Designing a nanobody against a bacterial DUF3168 protein

The target was a bacterial DUF3168 domain-containing protein, possibly just one domain of it. The binding site lay mainly across its beta strands and adjoining loops, where hydrophobic side chains mixed with serines and acidic residues.

Target sequence: MLNELRDSITSDLTTAGIKALGYIGEVITPPCALVVPSEPYLKRPDATERIPFRKVKANVDVLLLVPREGGEKAAAALIDDLIEDAYRALNQNHDIKAASRPGVVTVSGSKYVGSVLSIEALAEEP

Starting nanobody sequence: QVQLVESGGGLVQAEGSLRLSCLVSGDSFGIANLGWYRQAPGKQREFVARINPLGSTDYADSVRGRFTISKDNSKKTLYLQMGSLQPEDTAVYYCRLLLWSSYWGQGTQVTVSS

Predicted starting complex, target first:
Amino acid sequence: MLNELRDSITSDLTTAGIKALGYIGEVITPPCALVVPSEPYLKRPDATERIPFRKVKANVDVLLLVPREGGEKAAAALIDDLIEDAYRALNQNHDIKAASRPGVVTVSGSKYVGSVLSIEALAEEP
Amino acid sequence: QVQLVESGGGLVQAEGSLRLSCLVSGDSFGIANLGWYRQAPGKQREFVARINPLGSTDYADSVRGRFTISKDNSKKTLYLQMGSLQPEDTAVYYCRLLLWSSYWGQGTQVTVSS
């Protein structure tokens, strides 16, 4: 169930031409998307929410990364484009709750520009 | 291989302060969700605070305004600054790294006396 959710997100990104990693690979090479569990990974709906009986909320983060080469303006354009492309790729099948402000992310001592798309899905209660 | 080592726990008086540190080995520090959890005797482990790769933070309601999570990427160290400590904050505190898998430290004891 949760693996299938992450695999579905990864597949939609890949189909849109976005390099996506759902599990740890050898090398993280931006531009790319990392599809990882969020916190909380599973959550019971609030008492005020109208959610079908025996459903829970699953939360997945998509960490988008782009290179900083070419300067600050170029990196800002790259991350904006990647956010829009990922949003379009995911919005048809998934509930995108938010995209974070872009910022610096350090990977193995190198600095990149990143943003997090927050995805929420309904899942069967385990 | 990821290893997490907590330090900074101890005995402190109510209304006191304490700072926890968690040293993280490996290359995942900068891209992982990082957090602090705690477990009091006879209770389930509970969420305290988290910080994501972009520096966005979130806190349990019981500690919001009193605790501050932060990190130093160059030192691969996660911090929890705990202020206005109360006896109910007594617990073993664990740091966590969440990426594709969850990694936990061994825990550090915090005891708040009245």

All structures and outcomes here were computed by prediction, and none was measured. Residues are numbered sequentially along each chain, without an antibody numbering scheme. Each variant was built from and compared with the best design so far, called the parent sequence.

At the start, all three binding loops of the nanobody (CDR1 to CDR3) met the target. Binder Ile31, Leu54 and Trp100 covered hydrophobic surface, Asn33 hydrogen-bonded to target Asp61, and binder Tyr37, Arg50 and Arg96 gathered around target Glu39.

The first variant, I31F, R50N and L99I, was a poorer predicted binder. In the parent, binder Ile31 had rested on target Leu34, Leu63 and Val107, Arg50 on target Glu39, and Leu99 on target Val36. The variant could not be placed reliably, and with one replacement in each loop, none could be blamed alone.

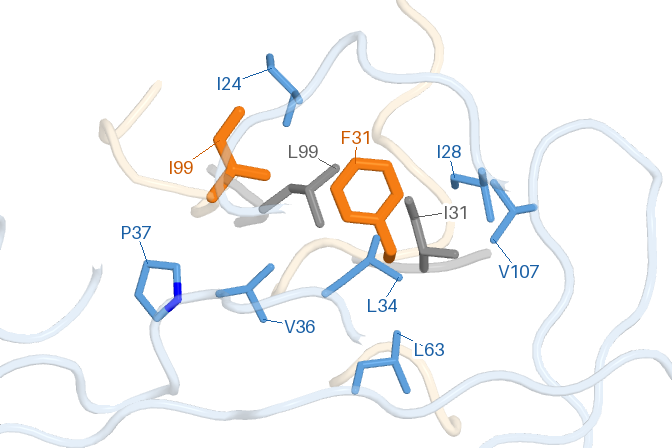
I31F and L99I, with old side chains in gray, new ones in orange, and target residues including Leu34, Val36 and Leu63 in blue. Here and below, any dashes link polar atoms that lie close in one sampled model; the text follows the consensus of the predictions, so the two can differ.

Combining G30D, L98F and W100Y was predicted to impair binding and left the pose uncertain. In CDR3, Leu98 had touched target Pro37, while Trp100 had packed widely and hydrogen-bonded to the target backbone at Gly22 and Val35. Tyrosine may have been too small to replace that indole, though either accompanying replacement could also have mattered.

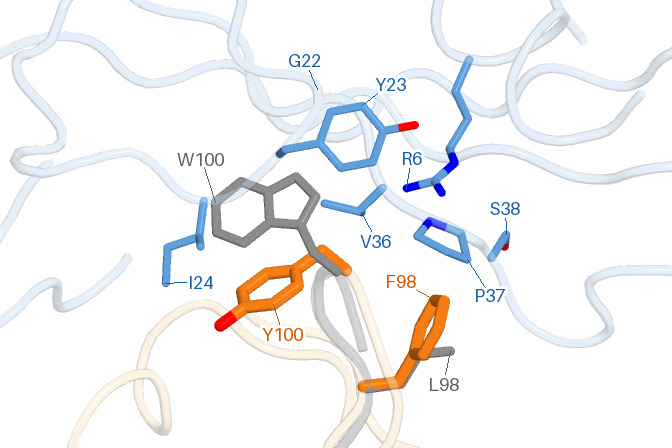
W100Y and L98F laid onto the parent's pose, near target Tyr23, Val36 and Pro37.

D27S with L99E gave a better predicted binder and became the parent sequence. Neither new side chain made much contact: Ser27 grazed target Gly25 and Val107, and Glu99 only brushed target Tyr23 and Pro37. The benefit may have come from resettling elsewhere, as binder Ile31 gained target Ile24, Leu54 gained target Val116, and Leu98 traded target Pro37 for Glu39, although Trp100 lost some packing.

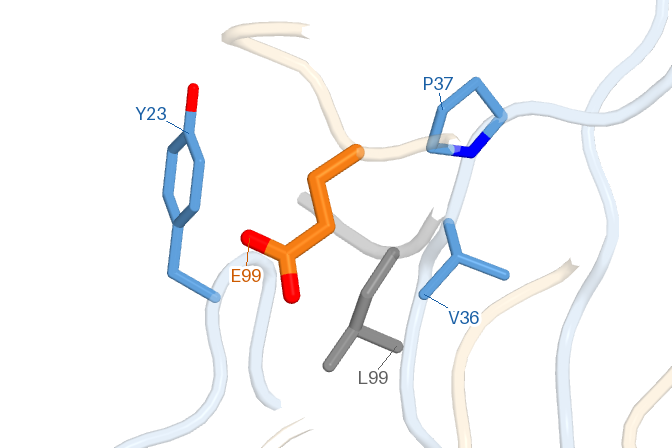
L99E beside target Tyr23, Val36 and Pro37.

The pair G30D and W100F was predicted to impair binding severely, and no dependable pose emerged. Phenylalanine is smaller than tryptophan and lacks its ring NH, so it probably fitted poorly among target Arg6, Tyr23, Val35 and Pro37. However, G30D, at the edge of the interface in CDR1, accompanied both aromatic replacements of Trp100, so the effects could not be separated.

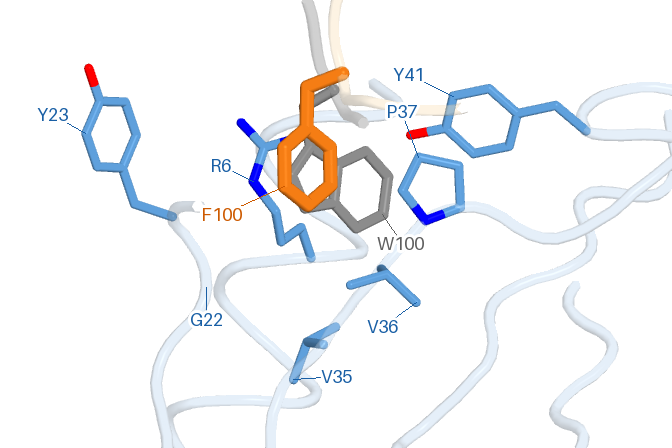
W100F among target Arg6, Tyr23, Val35 and Pro37.

With L98R and E99D, the nanobody was a poorer predicted binder. Its Leu98 had lain against target Ser38 and Glu39, whereas Glu99 made little contact. An arginine might seem suited to a neighbouring glutamate, but the complex was too uncertain to support such a pairing.

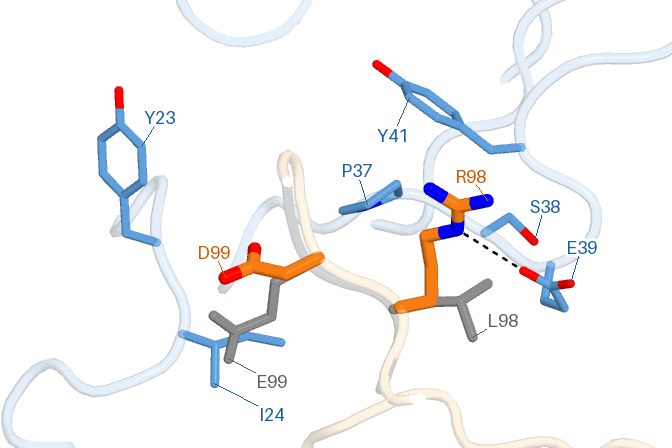
L98R and E99D near target Tyr23, Ser38 and Glu39.

I31F together with R96P made a much poorer predicted binder, with no clear placement. A rigid ring may have crowded the aliphatic patch under binder Ile31. Proline, meanwhile, removed the salt bridge from binder Arg96 to target Glu39 and may have distorted the base of CDR3.

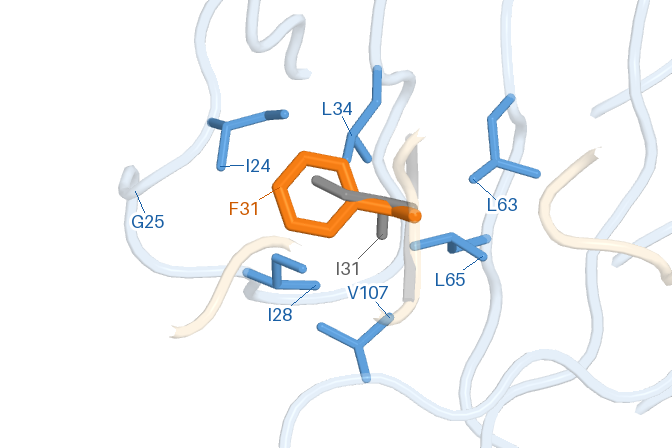
I31F facing target Ile24, Leu34, Leu63 and Val107.

The single replacement E99Y was predicted to impair binding greatly. Binder Glu99 had only skimmed target Tyr23 and Pro37, so lost contacts did not explain the result, and the variant had no trustworthy pose. Perhaps this parent could not accommodate a bulky ring there.

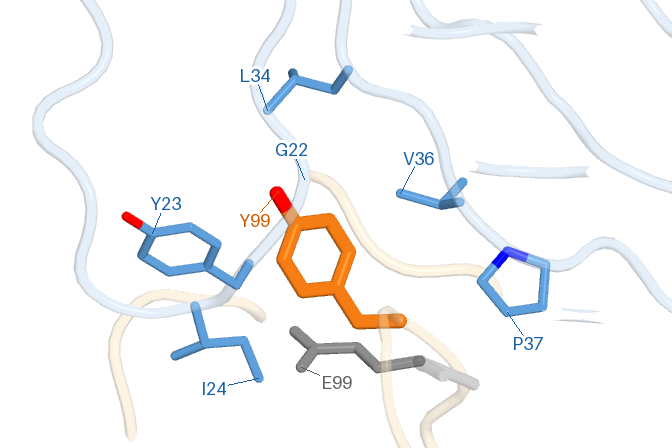
E99Y near target Tyr23, Ile24 and Val36.

L54N, L98K and W100E produced a far poorer predicted binder that could not be positioned with confidence. Three hydrophobic contact residues became polar or charged, including CDR2 Leu54, which had covered target Gly103, Val105 and Gly114 through Val116. The combined loss of nonpolar packing was the likely cause.

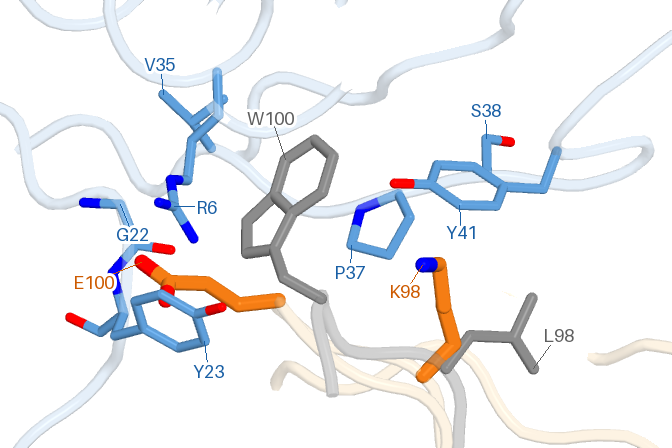
W100E and L98K laid onto the parent's pose, near target Arg6, Pro37 and Ser38.

S27N with R96L left predicted binding about the same, and the parent was kept. Binder Asn27 hardly reached target Ser108, Leu96 gave up the salt bridge to target Glu39, and Leu98 regained target Pro37. The bridge therefore seemed dispensable, suggesting that the earlier result with I31F and R96P owed more to ring bulk or proline geometry than to lost charge.

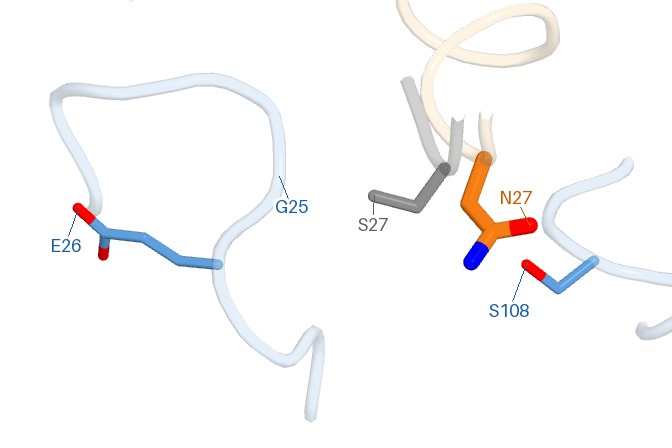
S27N near target Gly25, Glu26 and Ser108.

On its own, N52R was predicted to impair binding. Asn52 in CDR2 had made only glancing contact with target Val116, so there was little to lose. The longer, charged arginine may not have fitted this arrangement, but no reliable structure showed why.

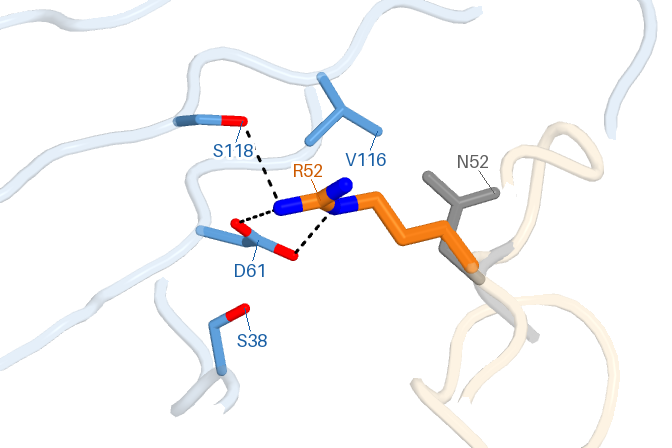
N52R near target Ser38, Asp61, Val116 and Ser118.

Two glycine replacements, N33G and L98G, yielded a much poorer predicted binder with an unresolved pose. Binder Asn33 had hydrogen-bonded to target Asp61 and the Pro37 backbone, while Leu98 packed nearby. Glycine offers no side chain for either role and probably loosened both loops.

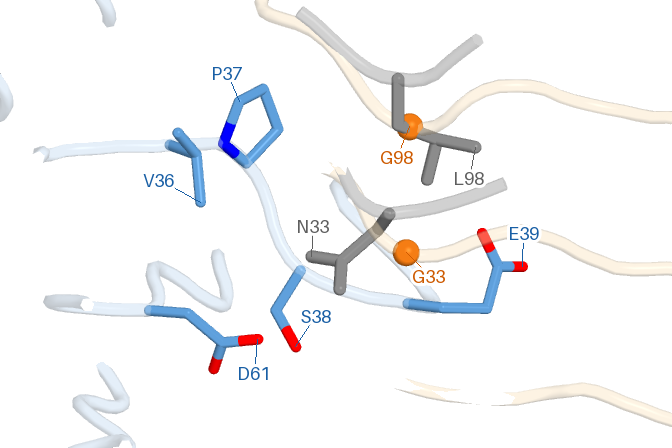
N33G and L98G beside target Pro37, Glu39 and Asp61.

S27D, S28W and N52R together were predicted to improve binding, and all were carried forward. The restored Asp27 formed a backbone-to-backbone hydrogen bond with target Ser108, and Trp28 reached target Ile24, where serine had made no lasting contact. Binder Arg52 now formed a salt bridge with target Asp61 and hydrogen bonds to Ser38 and Ser118, a natural setting for a guanidinium group. Nearby packing shifted, with binder Leu97 gaining target Ile24 and Pro53 leaving target Leu63. Since N52R alone had been unfavorable, its fit apparently depended on the CDR1 replacements.

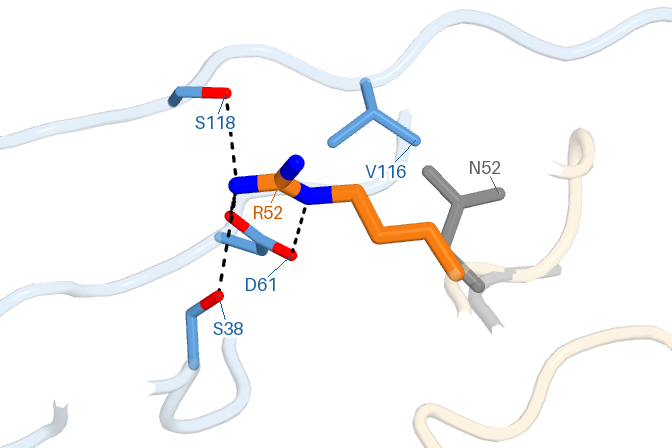
N52R with target Ser38, Asp61, Val116 and Ser118.

The variant carrying L34M and E99Y was a far poorer predicted binder and lacked a credible pose. By now binder Glu99 lay against target Tyr23 and Ile24 and hydrogen-bonded to the Ile24 backbone, which tyrosine may have disrupted. Binder Leu34 had no steady target contact, so any effect of methionine was presumably indirect.

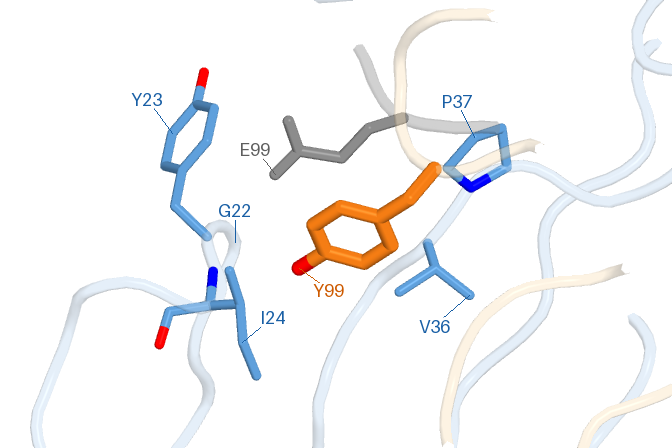
E99Y beside target Tyr23, Ile24 and Pro37.

R50L alone was predicted to improve binding and entered the parent sequence. In CDR2, Arg50 had leaned on target Glu39, whereas leucine scarcely met Ser38 or Glu39. Binder Trp28 gained target Gly25 and Leu98 gained target Pro37, although binder Asp27 lost its backbone bond and Arg52 its bond to target Ser118. Removing a long cation beside Arg52 may have eased crowding or repulsion.

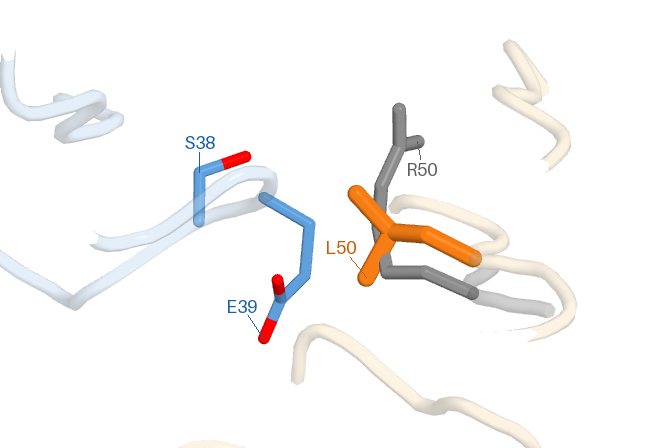
R50L opposite target Ser38 and Glu39.

A32S with E99Y gave a far better predicted binder, and both replacements were kept. Binder Tyr99 exchanged the glutamate's hydrogen bond for packing on target Ile24 and Val36, nonpolar partners suited to a ring. Binder Val2 also reached target Ile24, Trp28 added target Tyr23, and Asp27 recovered its backbone bond, while Trp100 lost its bond to target Gly22. In CDR1, Ala32 had brushed target Ile24, but Ser32 made no persistent contact. Given the earlier E99Y results, the tyrosine probably needed its new surroundings, perhaps Ser32, Leu50 or both.

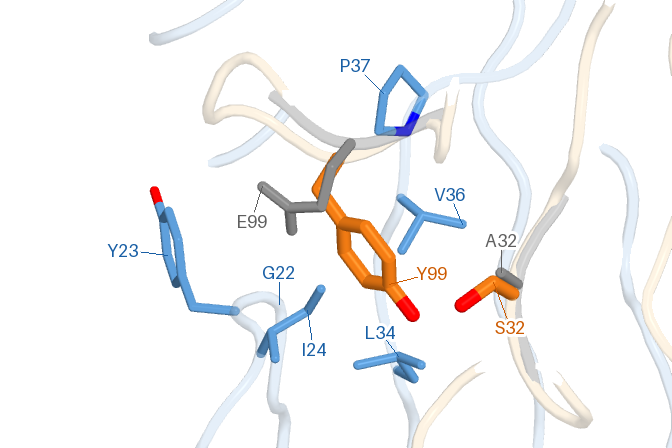
E99Y and A32S near target Tyr23, Ile24, Leu34 and Val36.

Introducing I31E, L54R and L98Q was predicted to impair binding sharply, leaving no convincing pose. Binder Ile31 had covered target Leu63, Val105 and Val107, Leu54 had shared target Val105, and Leu98 had met target Pro37 and Ser38. Charged or polar groups would probably shed water at these largely nonpolar sites with little compensation.

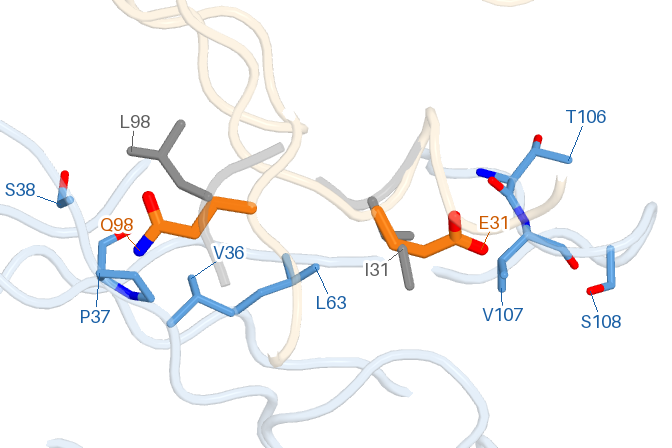
L98Q and I31E laid onto the parent's pose, near target Pro37, Leu63 and Val107.

R52Y plus D58N resulted in a poorer predicted binder. Binder Tyr52 still touched target Asp61 but lacked the salt bridge and the hydrogen bond to target Ser38. Binder position 58 remained at the fringe of target Glu39 either way, so losing the arginine's polar contacts was the likelier explanation.

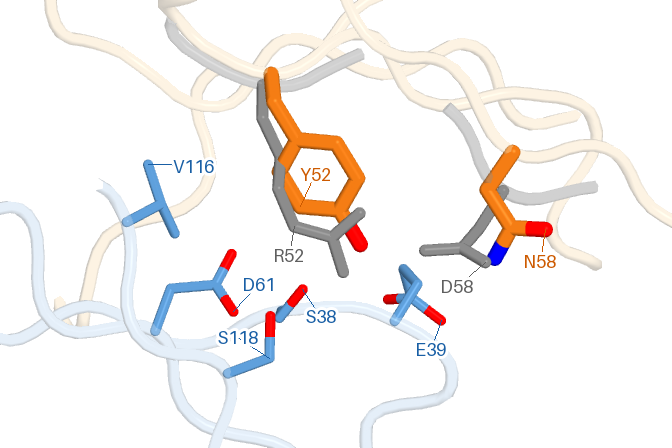
R52Y and D58N near target Ser38, Glu39 and Asp61.

L54K and S101P were predicted to impair binding heavily, and the variant's placement was uncertain. Lysine put a charge where binder Leu54 had covered target Gly103, Val105 and Ser115. Binder Ser101 had only grazed target Tyr23, but proline there could have displaced the adjacent Trp100.

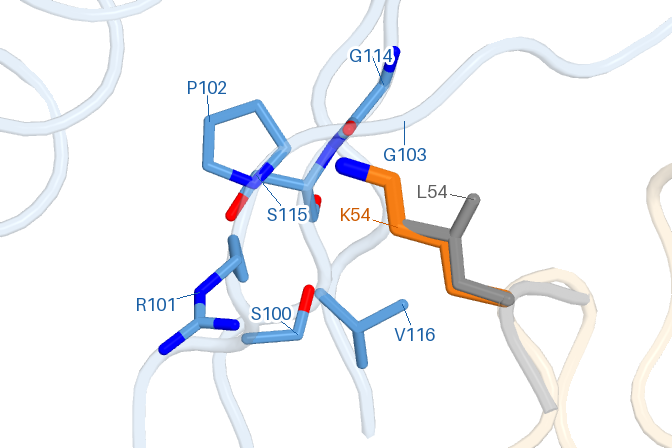
L54K laid onto the parent's pose, near target Arg101, Gly103 and Ser115.

The best design overall was the one completed by A32S and E99Y, a far better predicted binder than the start, with a confidently modelled interface. Its net replacements were S28W, A32S, R50L, N52R and L99Y.

Final sequence: QVQLVESGGGLVQAEGSLRLSCLVSGDWFGISNLGWYRQAPGKQREFVALIRPLGSTDYADSVRGRFTISKDNSKKTLYLQMGSLQPEDTAVYYCRLLYWSSYWGQGTQVTVSS

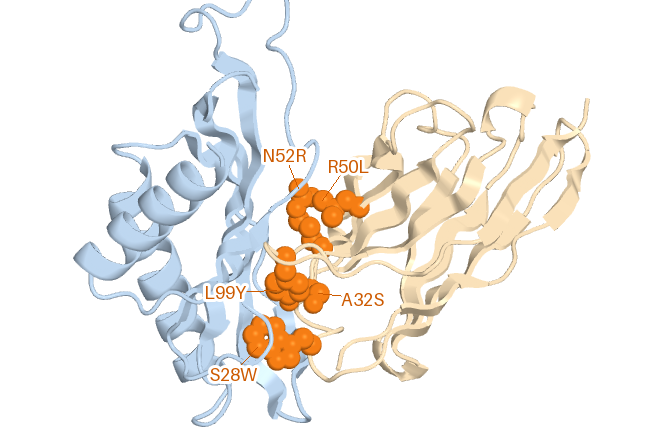
The final complex, with the target in pale blue, the binder in pale orange, and side chains that differ from the start as orange spheres.

For this target, the predictions favored aromatic side chains at binder positions 28 and 99 around target Ile24, with binder Trp100 packed against target Tyr23 and Pro37 and bonded to the Val35 backbone. They favored aliphatic residues at binder positions 31, 54 and 98, covering target Leu63, Val105, Val107 and Pro37. The preferred polar contacts ran from binder Asn33 and Arg52 to target Asp61, and from binder Asp27 to target Ser108. Near target Glu39, positive charge seemed less important, since leucine was preferred at binder position 50 and tolerated at 96.

The predictions disfavored variants that replaced Trp100, put polar groups at the aliphatic positions or phenylalanine at 31, or brought glycine or proline into the contact loops, although these changes were all tested in combinations. Arg52 and Tyr99 were each unfavorable when first introduced alone, and were favored only alongside other replacements.